The starting design was a 123-residue nanobody, modelled against holo-[acyl-carrier-protein] synthase from the Terrabacteria group with all three CDR loops touching the target. The structures and binding effects described here were computed, and only experiments could confirm them.

Target sequence: MQQVGIDIEEISRFENKTIENDSHFLNKIYTENELDYCFSNAQPARHLAARFCAKEAVVKALSNILNKNLSYSQIEILRRENGSPYVNLIGCEENIAIALSLSHDKDKAIAFVIANKL

Starting nanobody: QVQLQESGGGLVQAGGSLRLSCAASGRTSDILAMGWFRQAPGKEREFVTAILWEIGRTNYADSVKGRFTISRDNAKNTAYLQMNSLKPEDTAVYYCAGYENFLSEDEEDYDYWGQGTQVTVSS

This is the structural model for those sequences.
Amino acid sequence: MQQVGIDIEEISRFENKTIENDSHFLNKIYTENELDYCFSNAQPARHLAARFCAKEAVVKALSNILNKNLSYSQIEILRRENGSPYVNLIGCEENIAIALSLSHDKDKAIAFVIANKL
Amino acid sequence: QVQLQESGGGLVQAGGSLRLSCAASGRTSDILAMGWFRQAPGKEREFVTAILWEIGRTNYADSVKGRFTISRDNAKNTAYLQMNSLKPEDTAVYYCAGYENFLSEDEEDYDYWGQGTQVTVSS
């Protein structure tokens, strides 16, 4: 049975975060690959917010599939060659198919997830 | 080690308000999420609300949404729970809790706990 998750985030919550000042916090949420991508952009906040939003959507979708929550850093949001987002579950032995869609406007990011245990 | 100290509990009439405080001391940089849980007599402890400390993202239990507000003062390492429109069913011991890894509604995830403060709402 398909499970769904959705989340919306204020981009402003992530403004003014830097690797230099916020590494302890950022490393609890994001993987090194995610941080490398987000901070390669001139305005990282949008990218940080989108990935957090995706992680929350995944947590909601997996709540009926997994007995134990994954940490945010175990839910890695990556990009395909065509730029579309996808989810890599780190340290999860369950075989789960996840579809992810992201969108944003000026102020907010939104994520939608469909998860299916295989 | 992190220590959490609640304050602000007491007796209040139905429809009234209280503000609880949770002061954190020790290695407070280890805390990612701060939460409030409550336990009424004869019931299991239940989630009330939580906040992701650094970014202010919040979750609320449905039973308190619109009436309770969690906030933080990072300079004082203190989380607050503003409780408005209190009802007799809000009577409980309220516990502050801290967790290192993510925003959670599950009490089993929380590593650090205060001793609790009694809130009694009279009809």
């Amino acid at each position: 049975m398909q499970q769904v998750g959705i989340d919306i985030e204020e981009i402003s919550r992530f403004e003014n975060k830097t690797i230099e000042n916020d590494s302890h916090f950022l490393n609890k949420i994001y993987t090194e690959n995610e941080l490398d991508y987000c901070f390669s952009n001139a305005q990282p906040a949008r990218h940080l917010a989108a990935r957090f939003c995706a992680k929350e959507a995944v947590v909601k979708a997996l709540s009926n599939i997994l007995n134990k929550n994954l940490s945010y850093s175990q839910i890695e949001i990556l990009r395909r060659e065509n730029g579309s987002p996808y989810v890599n579950l780190i340290g999860c032995e369950e075989n789960i198919a996840i579809a992810l869609s992201l969108s944003h406007d000026k102020d907010k990011a939104i994520a939608f997830v469909i998860a299916n245990k295989l | 080690q992190v220590q959490l100290q609640e304050s602000g509990g007491g007796l209040v009439q139905a429809g009234g308000s209280l503000r609880l405080s949770c002061a954190a001391s020790g290695r407070t940089s280890d805390i990612l999420a701060m939460g409030w849980f409550r336990q009424a007599p004869g019931k299991e402890r239940e989630f009330v609300t939580a906040i992701l400390w650094e970014i202010g993202r919040t979750n609320y239990a449905d039973s308190v949404k619109g009436r309770f507000t969690i906030s933080r003062d990072n300079a004082k390492n203190t989380a607050y729970l503003q409780m408005n429109s209190l009802k007799p069913e809000d009577t409980a011991v309220y516990y502050c809790a801290g967790y290192e890894n993510f925003l959670s509604e599950d009490e089993e995830d929380y590593d650090y706990w205060g001793q609790g403060t009694q809130v009694t709402v009279s009809s």

Residues are numbered sequentially along each chain, not by an antibody scheme. CDR1 lay against the target's helical stretch from His24 to Ile29. CDR2 covered target Phe25 and Phe52 and reached the strand residues Asp7 and Glu9, while CDR3 ran along target Asn69 to Tyr72.

The first mutant carried Ile55→Gln in CDR2. The isoleucine had packed against target Arg13, Phe14, Phe25 and Phe52, with a backbone hydrogen bond to Arg13. Under this substitution, predicted affinity for the target went down. The mutant could not be placed reliably, probably because a polar amide is a poor partner for three phenylalanine rings.

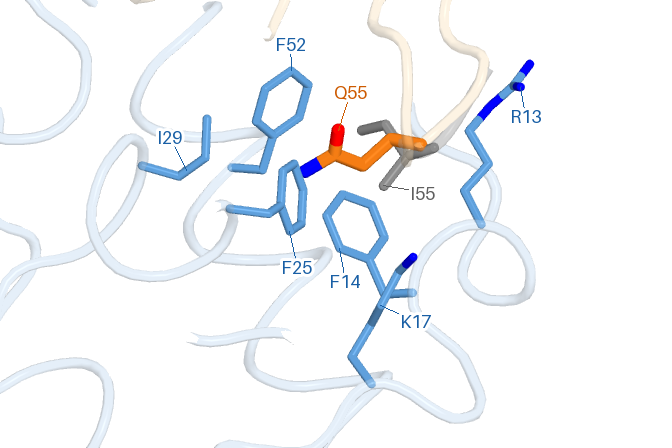
Ile55→Gln near target Arg13, Phe14, Phe25 and Phe52, with the old side chain gray, the new one orange and target residues blue. These views use one predicted model apiece and draw its polar contacts as dashes; the discussion ignores those that don't recur across predictions.

Leu103→Gly changed a CDR3 residue whose backbone hydrogen-bonded to target Tyr72. In this binder, the substitution reduced modelled binding, and no dependable pose emerged. Glycine can make the same backbone bond, so its flexibility may instead have unsettled the loop.

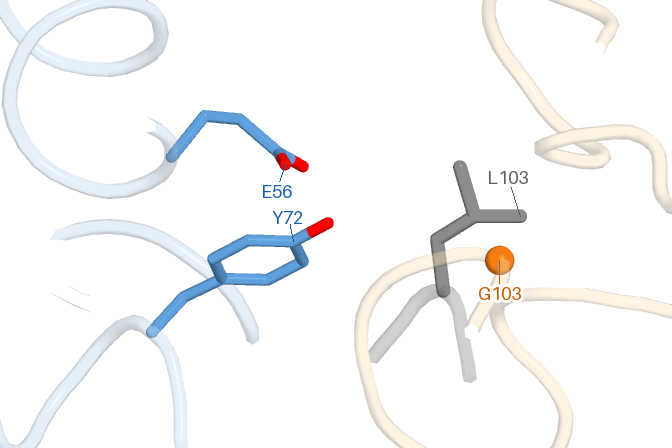
Leu103→Gly beside target Glu56 and Tyr72.

One mutant combined Ser29→Tyr, Asp30→Pro, Phe102→Leu and Leu103→Gln. Ser29 had rested on target His24 and bonded to it through the backbone, while Asp30 grazed His24 and Lys28. Phe102 had packed against target Asn69, Ser71 and Tyr72, and Leu103 made its bond to Tyr72. Introduced into the running best, the set produced a predicted loss in binding. Its placement was uncertain, and with two loops altered, no single substitution could be blamed.

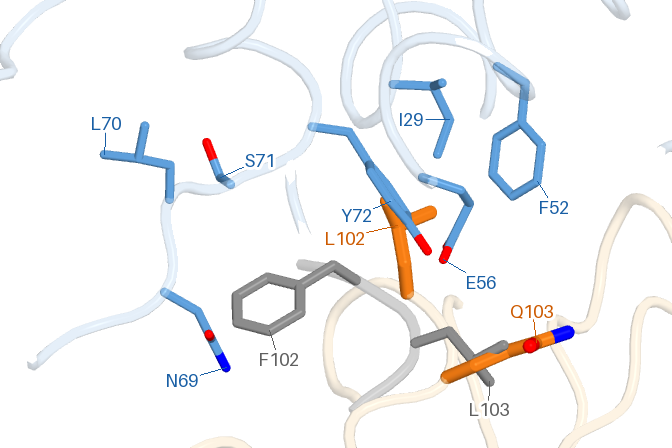
Phe102→Leu and Leu103→Gln near target Asn69, Ser71 and Tyr72.

Another combined Glu54→Met, Arg57→His, Glu100→Asn and Ser104→His. Glu54 had formed a salt bridge and a backbone bond with target Lys17, packed on Phe25 and lain near the like-charged Asp22. Arg57 had formed salt bridges with target Asp7 and Glu9, close to Lys60. Glu100 only brushed target Lys28, and Ser104 had no lasting contact. Under these substitutions, computed affinity fell, and the model found no convincing pose. Removing two charges that formed salt bridges was a plausible cause, although neither change was tested alone.

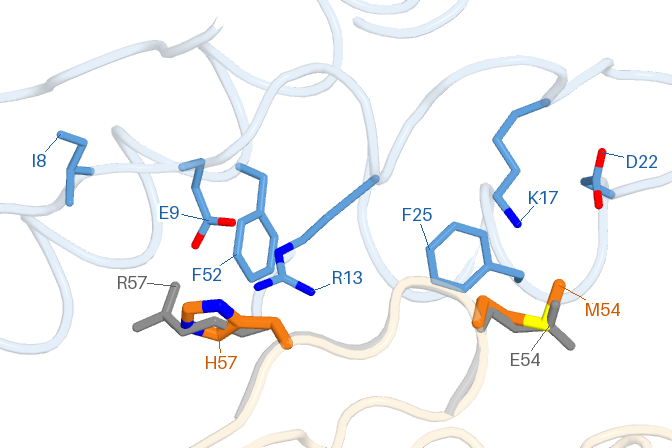
Arg57→His and Glu54→Met near target Glu9, Lys17 and Phe25.

Leu52→Phe, Arg57→Ala, Phe102→Trp and Asp109→Gly were also made together. Binder Leu52 had packed against target Phe52 and Tyr72, Arg57 paired with the two strand acids, Phe102 lay on the Asn69 loop, and Asp109 grazed Asn69. In this binder, the combination reduced predicted binding and left the pose unresolved. Crowding by larger rings or the loss of arginine's charge could each have contributed.

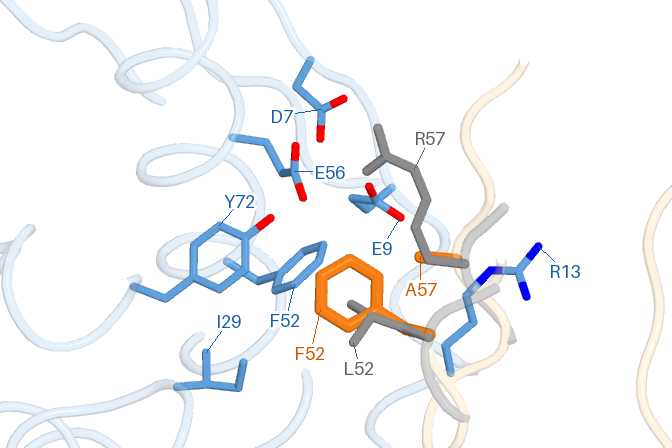
Arg57→Ala and Leu52→Phe near target Asp7, Glu9, Phe52 and Tyr72.

Leu32→Tyr altered a CDR1 side chain that sat against target Phe25, Lys28 and Ile29. Introduced into the running best, it produced a loss in modelled binding. No trustworthy pose remained, suggesting that this greasy patch accommodated leucine more readily than a long, hydroxyl-tipped ring.

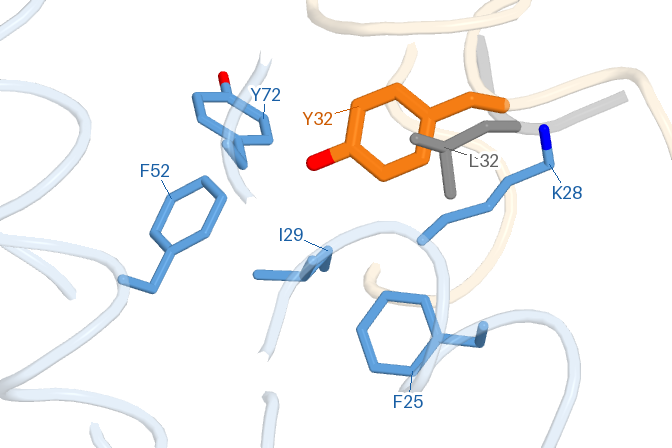
Leu32→Tyr beside target Phe25, Lys28 and Ile29.

Gly56→Arg added a side chain where the binder's backbone hydrogen-bonded to target Arg13. Under this substitution, predicted affinity held roughly steady. The bond disappeared and the new arginine only skimmed Arg13, so that bond seemed to matter little. The starting design remained the running best.

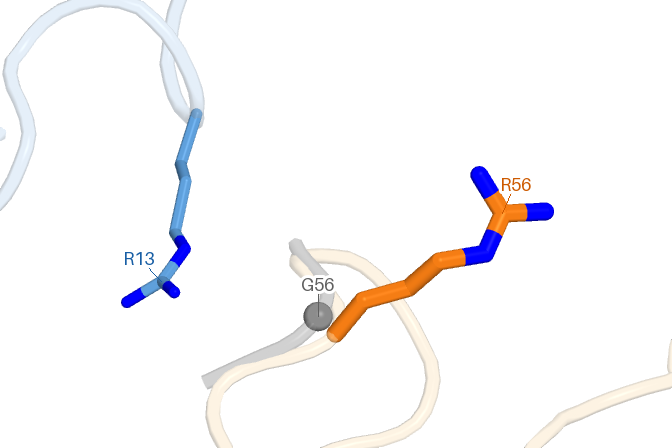
Gly56→Arg next to target Arg13.

Leu52→Ile rearranged the binder side chain lying against target Phe52 and Tyr72. In this binder, it boosted predicted binding, and the mutant became the running best. Isoleucine kept both partners, while Ile55 lost its backbone bond to target Arg13. These contacts did not explain the gain, though branching nearer the backbone may have fitted the rings better.

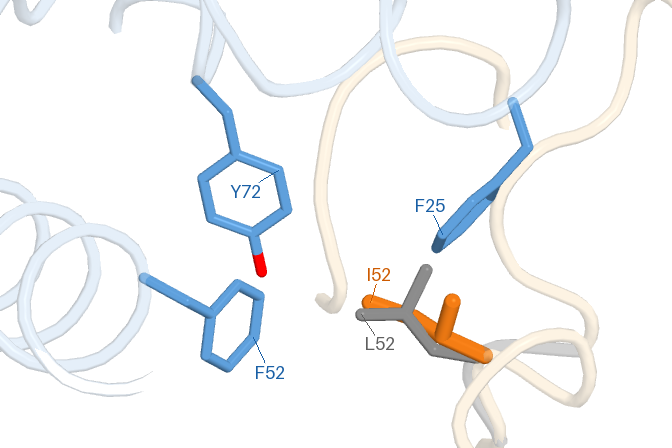
Leu52→Ile among target Phe25, Phe52 and Tyr72.

Ser29→Asp replaced the serine that leaned on target His24 and bonded to it through the backbone. Introduced into the running best, it produced essentially no net change in computed binding and was not kept. Asp29 made a backbone bond to target Lys28 instead, and the bond from Ile55 to Arg13 returned. The exchanged contacts apparently had similar value.

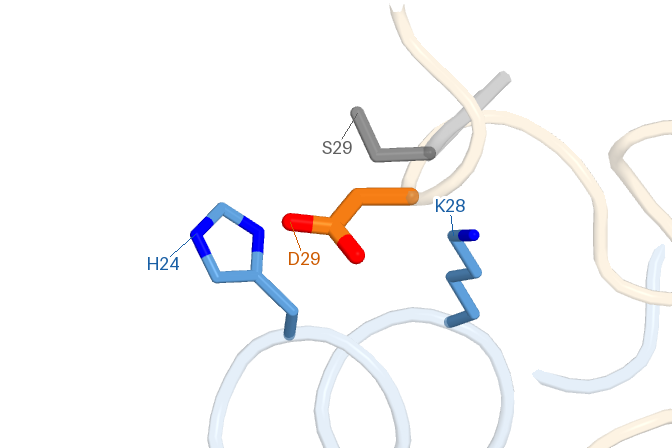
Ser29→Asp near target His24 and Lys28.

Leu32→Gln changed a leucine that now touched target Tyr72 as well as Phe25, Lys28 and Ile29. Under this substitution, predicted affinity dropped steeply, and the binder had no reliable placement. Glutamine is close to leucine in size, so together with the tyrosine mutant this pointed to a need for a compact, nonpolar side chain.

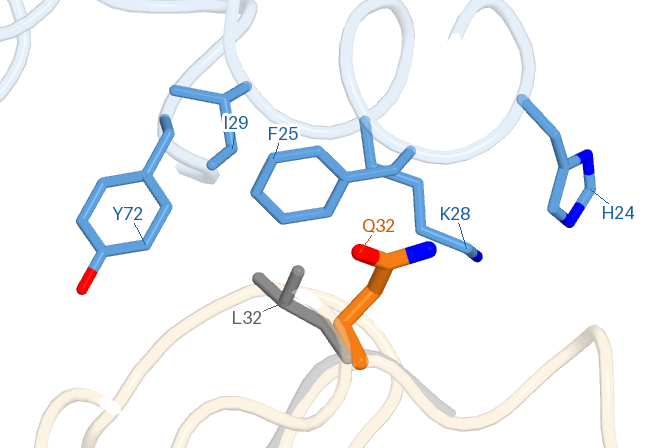
Leu32→Gln near target Phe25, Lys28, Ile29 and Tyr72.

Phe102→Ser removed a ring that, in the running best, packed against target Val59, Asn69, Leu70 and Tyr72. In this binder, the substitution boosted modelled binding and was carried forward. Serine touched only Tyr72. Elsewhere, Ile55 regained its bond to target Arg13 and Ser29 stopped packing on His24. A gain despite reduced packing suggested that the ring had been an awkward fit.

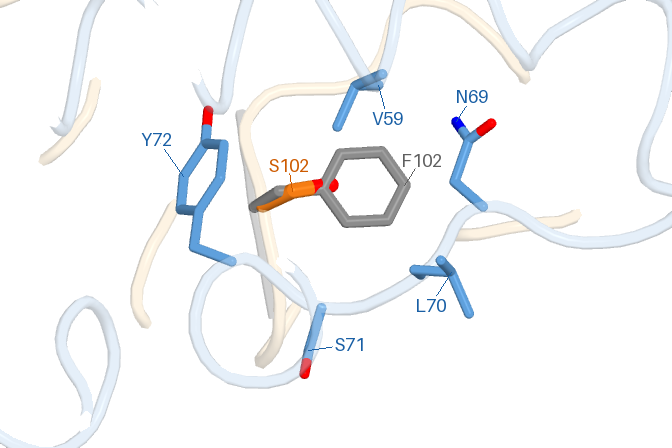
Phe102→Ser beside target Val59, Asn69, Leu70 and Tyr72.

The next mutant combined Gly56→Arg, Asn101→Lys, Ser102→Leu and Ser104→Thr. Gly56 had bonded to target Arg13, and Asn101 had packed on Ser71 with a backbone-to-backbone bond to Tyr72. Ser102 had touched Tyr72, and Ser104 grazed Asn69. Introduced into the running best, the set produced a large predicted gain in binding, and all four were kept.

Leu102 reached target Val59, Asn69 and Tyr72, and Thr104 hydrogen-bonded to Asn69. Lys101 preserved the asparagine's contacts, while Arg56 again only skimmed Arg13. Binder Ile31 gained a backbone bond to target Lys28, and Ile55 lost its own to Arg13. Arg57 now packed on target Glu9 but also approached the like-charged Arg13. A better grip on the Asn69 loop was a likely reason, though this mutant alone could not divide the credit.

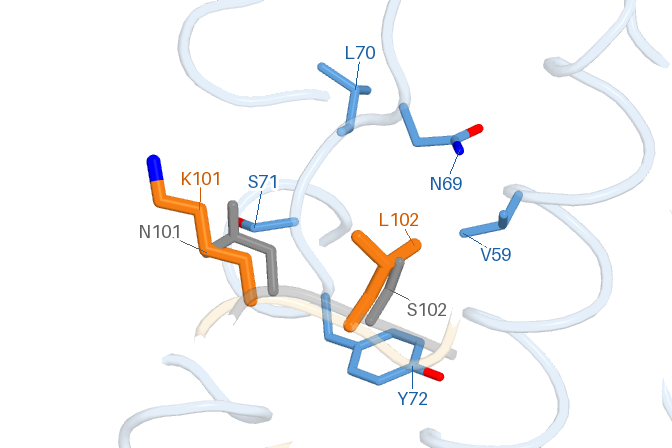
Ser102→Leu and Asn101→Lys near target Val59, Asn69, Ser71 and Tyr72.

Ile52→Gly stripped away the binder side chain packed against target Phe52 and Tyr72. Under this substitution, computed affinity went down sharply, and no credible pose was found. Glycine presumably left a gap beside the rings that leucine and isoleucine had both filled.

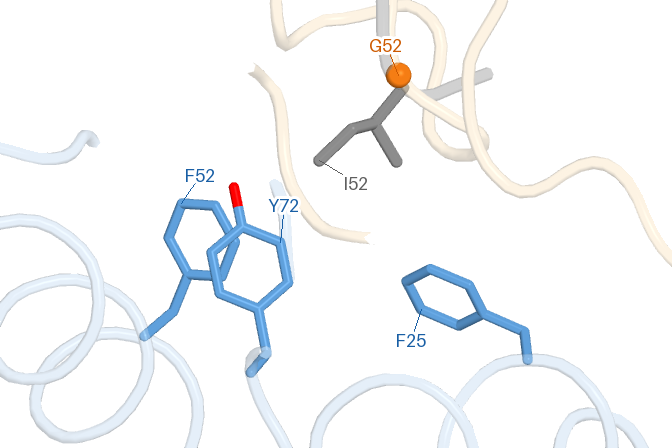
Ile52→Gly among target Phe25, Phe52 and Tyr72.

Leu102→Ser restored serine where leucine touched target Val59, Asn69 and Tyr72. In this binder, it greatly reduced predicted binding. Serine reached only Tyr72, and binder Thr104 and Asp106 both lost hydrogen bonds to Asn69. This isolated leucine's importance in the running best. Serine had outdone phenylalanine earlier, so leucine probably filled the site without the ring's awkward bulk and helped position its neighbors.

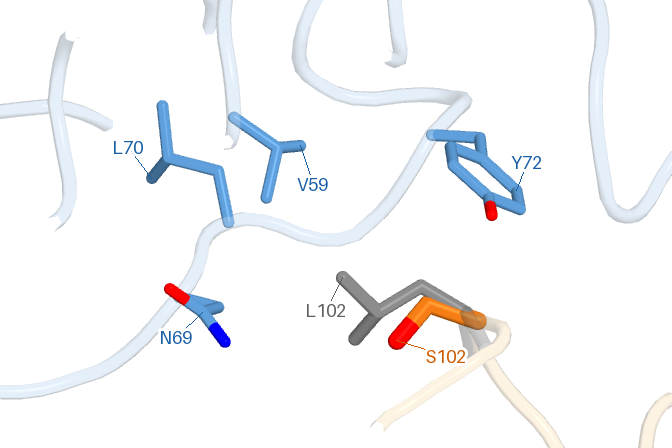
Leu102→Ser beside target Val59, Asn69 and Tyr72.

Leu102→Gly removed the same side chain, with its contacts to target Val59, Asn69 and Tyr72, entirely. Introduced into the running best, it produced a large loss in expected binding. Glycine scarcely reached Tyr72, supporting the idea that this site benefited from moderate nonpolar bulk.

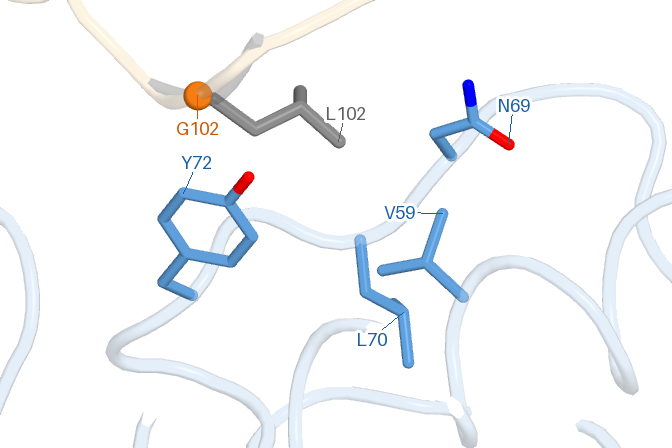
Leu102→Gly near target Val59, Asn69 and Tyr72.

The best design overall differed from the start by Leu52→Ile, Gly56→Arg, Asn101→Lys, Phe102→Leu and Ser104→Thr. It was predicted to bind far better than the starting nanobody, although its modelled interface carried only moderate confidence.

Final nanobody: QVQLQESGGGLVQAGGSLRLSCAASGRTSDILAMGWFRQAPGKEREFVTAIIWEIRRTNYADSVKGRFTISRDNAKNTAYLQMNSLKPEDTAVYYCAGYEKLLTEDEEDYDYWGQGTQVTVSS

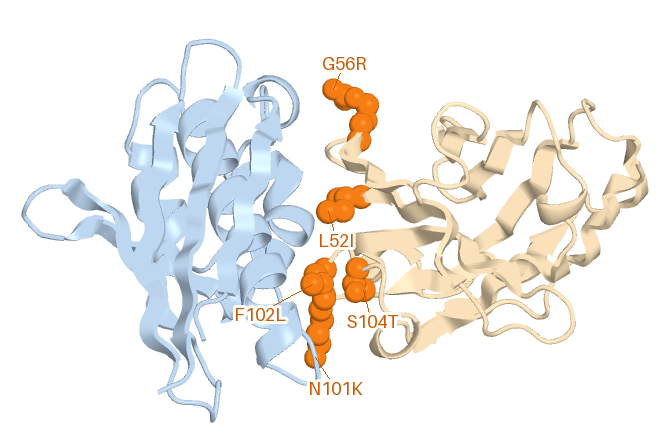
The whole final complex, with the target pale blue, the binder pale orange and side chains that differ from the start as orange spheres.

For this target, the predictions favored medium-sized aliphatic side chains against a largely aromatic surface. Binder Leu32 covered target Phe25, Lys28, Ile29 and Tyr72, Ile52 met Phe52 and Tyr72, Ile55 lay against Phe14, Phe25 and Phe52, and Leu102 reached Val59, Asn69 and Tyr72.

Polar contacts surrounded this core. Binder positions 101 and 103 made backbone bonds to target Tyr72, while Thr104, Asp106 and Asp109 hydrogen-bonded to Asn69. Arg57 paired with target Asp7, Glu9 and Glu56, so a positive charge there looked worth keeping, though it was never changed alone. Positions 29 and 56 each tolerated a charged replacement.

The predictions argued against glutamine at binder positions 32 and 55, tyrosine at 32, and glycine at 52, 102 or 103. At 102 they favored leucine, with phenylalanine apparently too bulky and serine too small.